The target is a putative glutathione-dependent formaldehyde-activating enzyme from Alphaproteobacteria.

Target sequence: METAFTGSCLCGNVQLKSKVMPQITAHCHCDDCRKSSGTGHCTHAALPKEAVEVTGELTRYAKPVDSGNVVTRCFCPTCGSAVYSLNSSMSELIFVRASTVDQPEIIEAQVTVYASRAPSWDEIDKTLPAFPEMPPQGAEKIIEEGASS

Starting minibinder sequence: GEGEEEEEELEELLEEFEELLRELERLLRRARRYRRKGKLSAKQLRAMEVTERMFAYFQAFAGKSFGIEYRLEKLRKIVELFERFLERVEEANQ

Predicted structure:
């Protein structure tokens, strides 16, 4: 089976392989990403869940957000490296932390979200499209609800 | 070869994206008339607001190839759902 890229935590206990290149890679400056990354943002590479195999022991931290979605952040319990996140509103996707990718040059960020929350010491790449907040999650459900009765 | 086929497929996806974006804009123009006339419920106003924000998001990346298959699938779904939404609005105001 062909591997497009690999990733690992700092200590090597957690390993990841992907069959495909990322669909979309984004910088996120939300407060949760700032607090879970060790800098002012995370960089997430979005991939289909079924394309990514993860091995090794992970700790999971699930946190609900205001919209009712749950974001689960997965990290190595030995070295603390954040490895990926899951979002219940996008259940088909896995969000691999770009920092774990063993071939870092494959990462090309395309967008910044929650740009309005970036601290002054974590400069935003002005060559990328930036959204002050996130595009609305759950849009499909909200539109469907508007059409019912 | 393979490179030519991939480039032709990309061009087709980009063209479909643009066409759907124009369609979403047309649907939004029709829906805005009802909003201006005060004919939308609170749920319908929320659906419009969300759709306007999704339109701005899609428009910001018009012509970009990254994640085009994923973005196109999302745009197709939004257009489909908003078209049904607008049909319901129009039926209720006949």
């Amino acid at each position: 089976m062909e591997t497009a890229f690999t990733g690992s935590c700092l200590c090597g206990n957690v390993q990841l392989k992907s069959k495909v290149m990322p669909q979309i890679t984004a910088h996120c400056h939300c407060d949760d990403c700032r607090k879970s990354s060790g800098t002012g943002h995370c960089t997430h590479a979005a991939l289909p869940k079924e394309a990514v195999e993860v091995t090794g022991e992970l700790t999971r931290y699930a946190k609900p957000v205001d919209s009712g979605n749950v974001v689960t952040r997965c990290f190595c319990p030995t070295c603390g490296s954040a490895v990926y996140s899951l979002n219940s509103s996008m259940s088909e996707l896995i969000f691999v932390r770009a920092s774990t990718v063993d071939q870092p040059e494959i990462i090309e960020a395309q967008v910044t979200v929650y740009a309005s929350r970036a601290p002054s010491w974590d400069e935003i790449d002005k060559t990328l499209p930036a959204f002050p907040e996130m595009p609305p999650q759950g849009a499909e459900k909200i539109i469907e609800e508007g059409a019912s009765s | 070869g393979e490179g030519e086929e991939e480039e032709e497929e990309l061009e087709e996806l980009l063209e479909e994206f643009e066409e759907l974006l124009r369609e979403l804009e047309r649907l939004l123009r029709r829906a805005r008339r009802y909003r201006r006339k005060g004919k939308l419920s609170a749920k319908q106003l929320r659906a419009m607001e969300v759709t306007e924000r999704m339109f701005a998001y899609f428009q910001a990346f018009a012509g970009k190839s990254f994640g085009i298959e994923y973005r196109l699938e999302k745009l197709r779904k939004i257009v489909e759902l908003f078209e049904r939404f607008l049909e319901r609005v129009e039926e209720a105001n006949q």

None of these binders has been made or assayed; all structures and binding effects are computed predictions.

## Design 1: F82L

The binder's F82, in helix 3, only grazes target I143. Can a smaller hydrophobic side chain do its job, as in F82L?

The design ranks worse than the starting sequence, which remains the incumbent. No reliable bound arrangement emerges, so there are no new contacts to read. Perhaps the ring supports the binder's own fold.

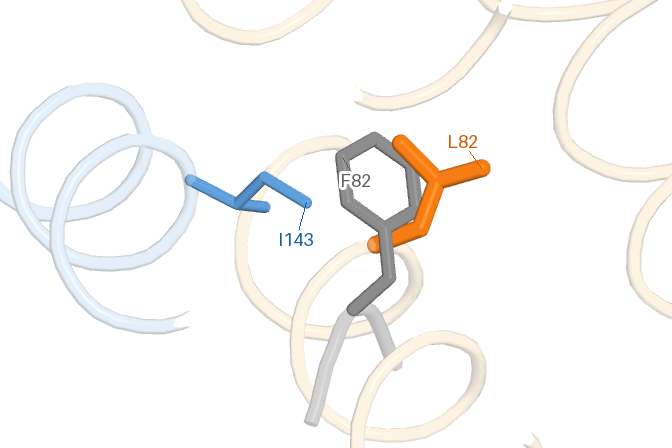
F82L near target I143, with the old side chain in gray, the new one in orange and the target in blue. Throughout, dashed lines are the polar contacts of just the one model drawn; the text goes by what most predictions agree on, which may be fewer bonds.

## Design 2: K43A, Y57W, A60I

Along binder helix 2, K43 brushes target E145, G146 and S148, Y57 rests on target F131 and P135, and A60 also meets F131. What happens with K43A, Y57W and A60I together?

The result is a better predicted binder, and all three mutations carry forward. W57 adds target V113 and M134, I60 adds target V111, and A43 stays peripheral. Binder F61 moves from target V111, P129 and F131 to I24, while binder S41 gains a hydrogen bond to target S149. The larger side chains plausibly cover the hydrophobic patch more fully, though no single mutation can take the credit.

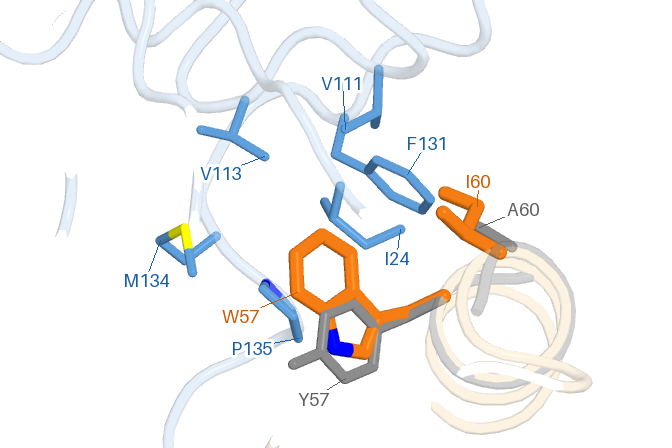
Y57W and A60I among target V111, V113, F131, M134 and P135, with the old binder overlaid on the new pose.

## Design 3: L81M

Binder L81 lies against E140, I143 and E144 on a target helix. Does the longer, more flexible side chain of L81M make a difference?

It ranks about the same, so leucine stays. Methionine meets the same residues, suggesting that either nonpolar chain can cover this surface.

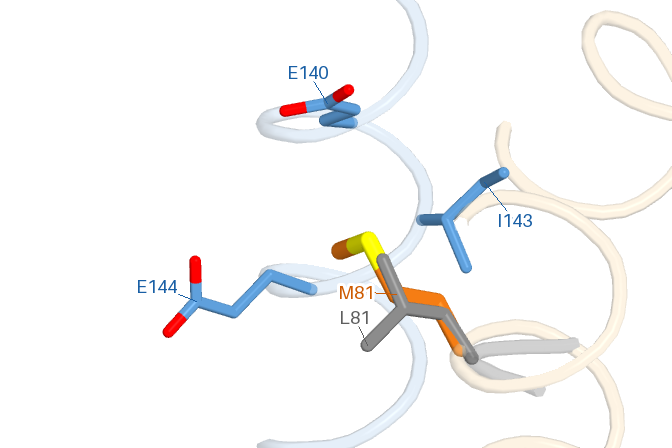
L81M beside target E140, I143 and E144.

## Design 4: R46M, I60Y, K64W

Binder R46 skims target I142, and I60 sits on target V111 and F131. In the binder's loop, K64 touches target I24 and hydrogen-bonds to the backbone of target Q23. How do R46M, I60Y and K64W fare?

They make a far poorer predicted binder and are dropped. The complex cannot be modelled with confidence, so contacts offer no explanation. The new rings may crowd the interface, but the individual effects cannot be separated.

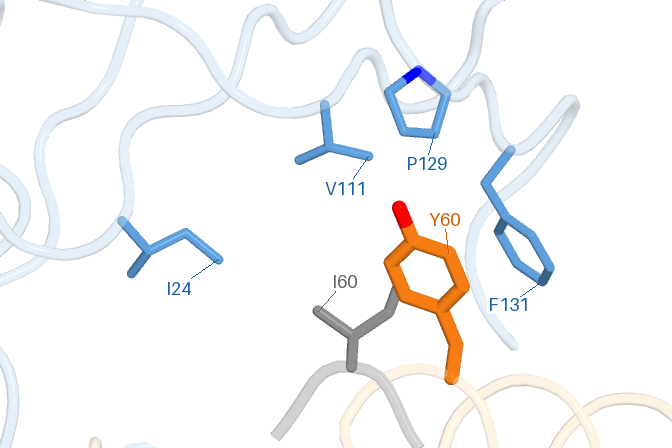
I60Y with target I24, V111, P129 and F131.

## Design 5: K74W

K74, in binder helix 3, forms a salt bridge with target E140. What comes of exchanging that charge for an aromatic ring through K74W?

This design ranks better and becomes the incumbent. W74 lies against target P136 and E140. Nearby, binder W57 gains target V111, and binder R53 shifts from target P136 to F131. An exposed salt bridge is often worth little because water competes for both charges, so a broad ring against proline may offer more.

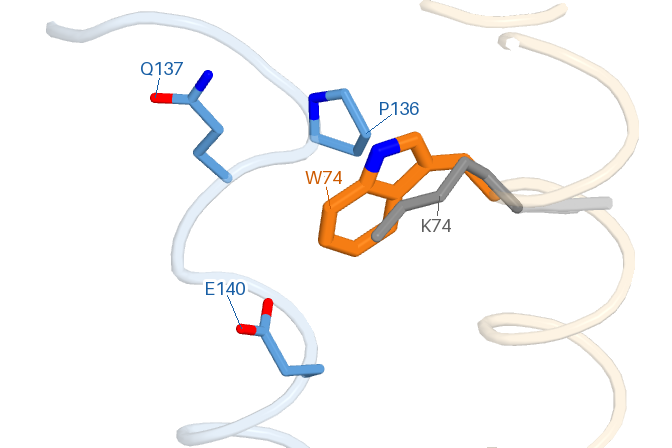
K74W next to target P136, Q137 and E140.

## Design 6: V50K, S65N, G67Y

Binder V50 nestles among target A139, I142 and I143, while binder loop residues S65 and G67 graze target Q23 and E92, respectively. Where do V50K, S65N and G67Y take the design?

It ranks far worse, and the incumbent stands. K50 reaches target P136 and hydrogen-bonds to the backbone of target Q137, but loses I143. N65 still only brushes target Q23, and Y67 meets target M90 and L93. A charge in valine's hydrophobic seat is a likely cause, although the loop mutations could contribute.

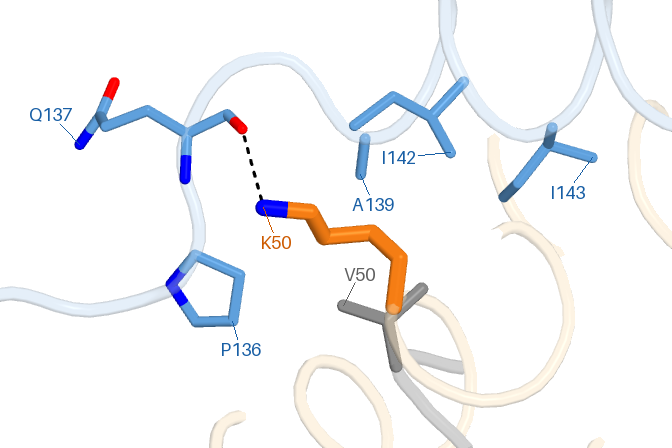
V50K among target P136, Q137, A139, I142 and I143.

## Design 7: R53Q

R53, in binder helix 2, now leans on target F131. What does the shorter, neutral side chain of R53Q do?

The outcome is a poorer predicted binder, so arginine is kept. Q53 scarcely reaches target F131 and P136. Binder W57 loses target V111, and binder W74 trades its packing for a hydrogen bond to target E140. The cost may lie more in these disturbed neighbours than at position 53 itself.

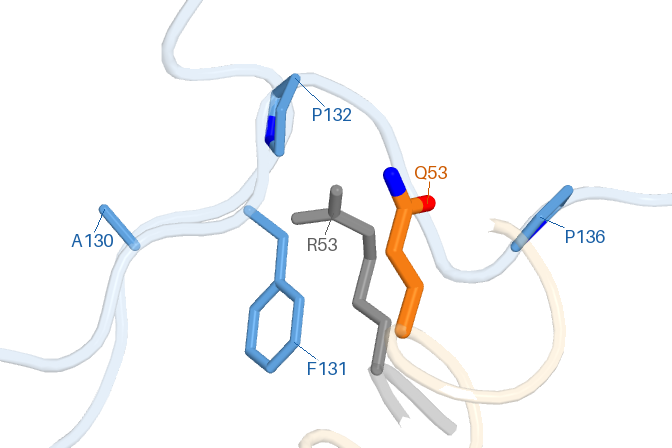
R53Q near target A130, F131, P132 and P136.

## Design 8: F66I

F66, in the binder's loop, contacts target Q23, I24, L93 and F95. How does this surface receive the smaller, branched side chain of F66I?

The mutation yields a better predicted binder and joins the incumbent. I66 gives up target F95, keeps the other partners, and adds target A46, L47 and P48, along with a backbone hydrogen bond to Q23. Isoleucine's compact shape probably lets the loop settle closer to the target's strands.

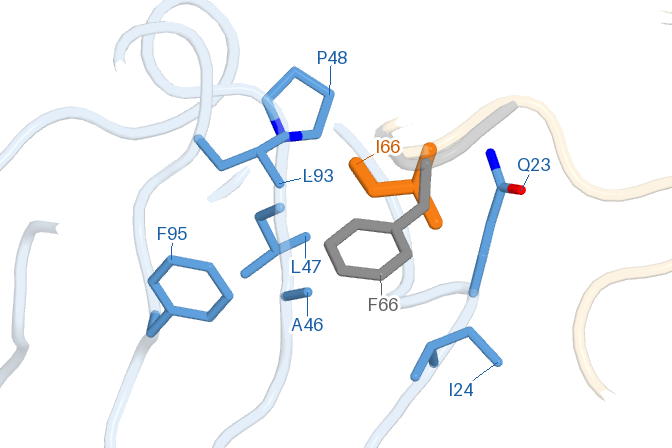
F66I among target Q23, I24, A46, L47, P48, L93 and F95.

## Design 9: R53Q with I66

With I66 in place, binder R53 rests against target F131 and P132. What does R53Q do in this setting?

This time the ranking hardly moves, and the incumbent retains R53. Q53 again makes only glancing contact with target F131, but the other contacts survive. That supports the idea that the earlier penalty comes from the neighbours, and shows how a mutation's effect can depend on its background.

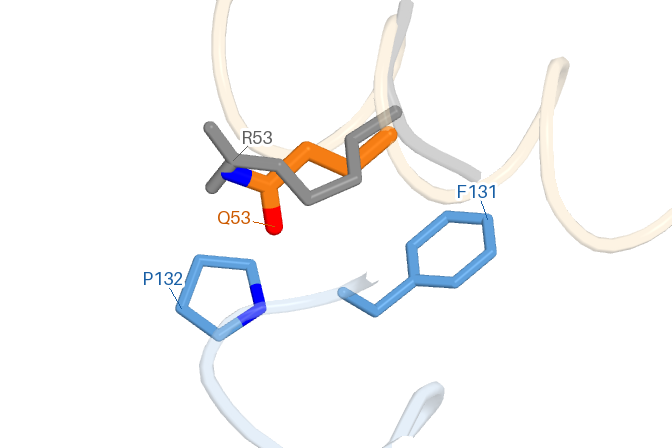
R53Q beside target F131 and P132.

## Design 10: L75H

L75, in binder helix 3, has no lasting contact with the target. Does making it more polar with L75H matter?

The design ranks level with the incumbent and is not adopted. Histidine makes no steady contact either, and the binder's fold apparently tolerates it here.

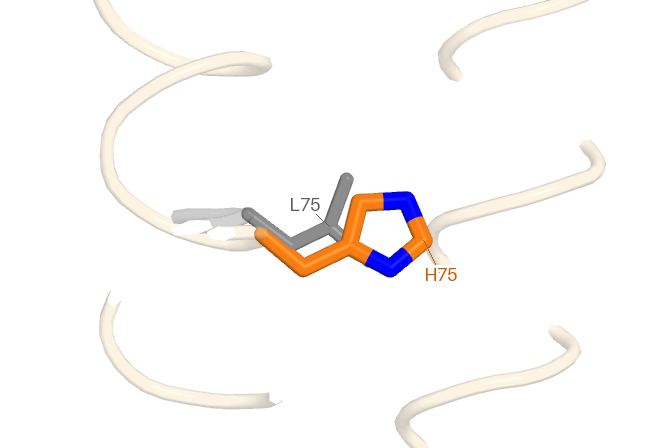
L75H, with no target residue near enough to draw.

## Design 11: G67Q

Binder G67 sits just within reach of target E92 and L93. What follows when G67Q gives this loop position a side chain?

Predicted binding is essentially unchanged, so glycine remains. Q67 lies against target M90 and L93, but neighbouring binder I66 loses target L47 and P48. The gain and loss may cancel.

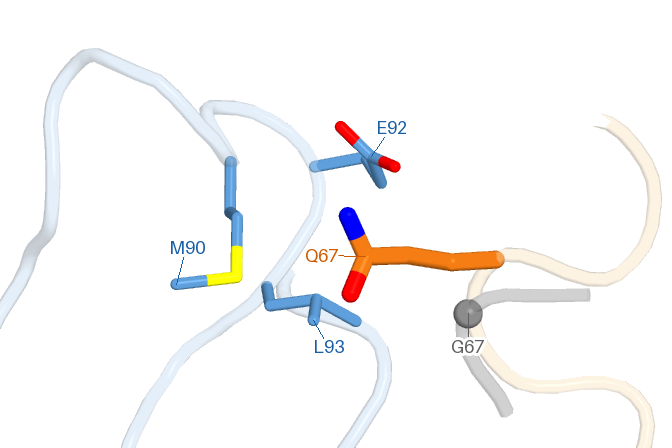
G67Q near target M90, E92 and L93.

## Design 12: V50D, W57Y, F61L

Binder V50 contacts target A139, I142 and I143; W57 spans target V111, V113, F131, M134 and P135; and F61 meets target I24. What is the combined effect of V50D, W57Y and F61L?

A far poorer predicted binder results, and none of the three is kept. D50 holds only target I142. Y57 picks up target P136 but loses V111, V113 and M134, while L61 still meets target I24. Both a carboxylate on a nonpolar surface and a smaller ring could hurt, though their shares are unknown.

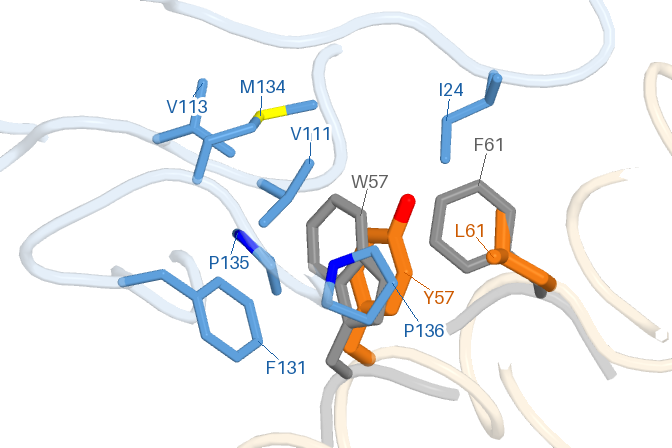
W57Y and F61L with target I24, V111, V113, F131, M134, P135 and P136.

## Design 13: Y70L

Y70, in binder helix 3, rests on target M90. How does the design respond when Y70L removes the ring?

It ranks much like the incumbent, which keeps tyrosine. L70 leaves M90 and only skims target S89, so this contact with a target loop seems to contribute little.

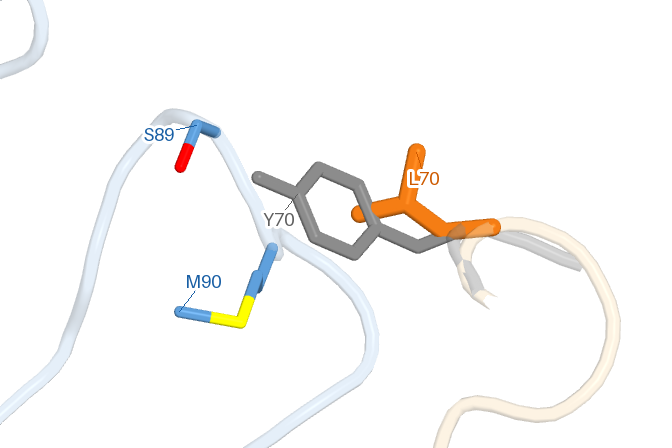
Y70L beside target S89 and M90.

## Design 14: F82H

Binder F82 still makes only slight contact with target I143. Can the polar ring introduced by F82H stand in for it?

The design ranks worse, and F82 stays. H82 has no persistent target contact, while binder A47 gains packing against target I143, changes that hardly explain the drop. Since leucine also ranks worse here, the binder's core may need both the size and the hydrophobicity of phenylalanine.

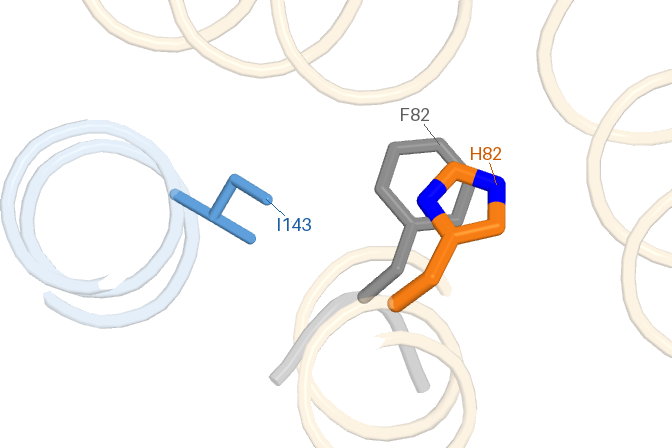
F82H near target I143.

## Design 15: K64F

K64, in the binder's loop, lies along target I24. What happens when K64F offers that nonpolar residue a phenyl ring?

This is a poorer predicted binder, so lysine is retained. F64 contacts target Q23 and I24, binder F61 gains target V111, and binder A56 loses target F131. These contacts leave the result unexplained, although a flexible, charged side chain may suit a partly exposed loop better.

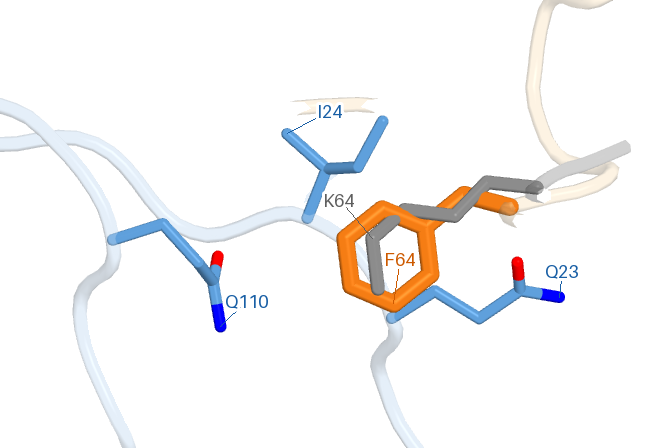
K64F with target Q23, I24 and Q110.

## Design 16: A47L

A47, in binder helix 2, lightly touches target I142, I143 and G146. What does the extra bulk of A47L bring?

The design ranks far worse, leaving the incumbent in place. L47 presses against target I143 and G146, and binder helix 3 gains contacts with target A147 and S148. At the other end, however, binder S65 loses its hydrogen bonds to target Q23, and binder I66 loses target I24. Leucine may act as a wedge that tilts the loop away.

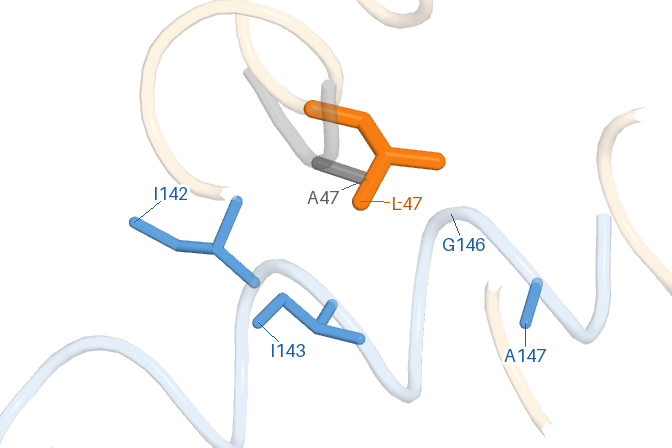
A47L among target I142, I143, G146 and A147.

## What this target wants

The best overall is design 8, which carries K43A, Y57W, A60I, F66I and K74W. It is a far better predicted binder than the start, and its interface is modelled with confidence.

Final sequence: GEGEEEEEELEELLEEFEELLRELERLLRRARRYRRKGKLSAAQLRAMEVTERMFAWFQIFAGKSIGIEYRLEWLRKIVELFERFLERVEEANQ

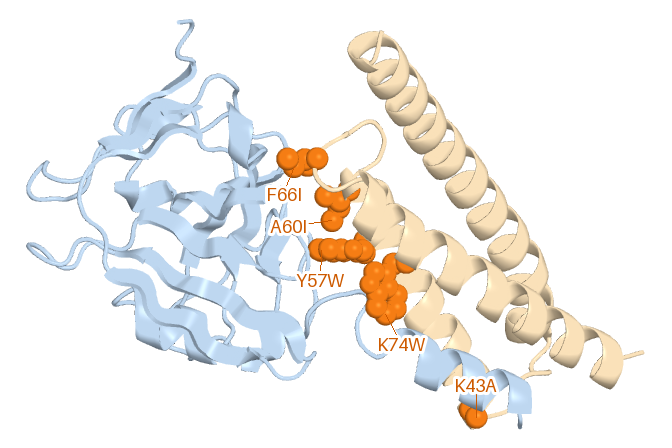
The final complex, with the target in pale blue, the binder in pale orange and the side chains that differ from the start as orange spheres.

The predictions favor hydrophobic side chains fitted to three target surfaces. On the patch around target V111, V113 and F131, they favor binder W57 and I60, though the evidence comes from combined mutations. Around target P136 and the following helix, they favor tryptophan over lysine at binder 74, with nonpolar V50, M54, I78 and L81 alongside. At the target strands bearing I24 and A46 to P48, they favor a compact, branched I66 in a binder loop that hydrogen-bonds to target Q23.

Elsewhere in the binder, the predictions favor keeping A47 small, F82 large and nonpolar, and K64 rather than an aromatic residue. R53 is the safer choice, though its value depends on context, while positions 67, 70, 75 and 81 tolerate the substitutions tried. Charge at position 50 looks best avoided, since both designs carrying it rank far worse, albeit with other mutations present. Added bulk tends to be favored only where the rest of the interface can stay seated.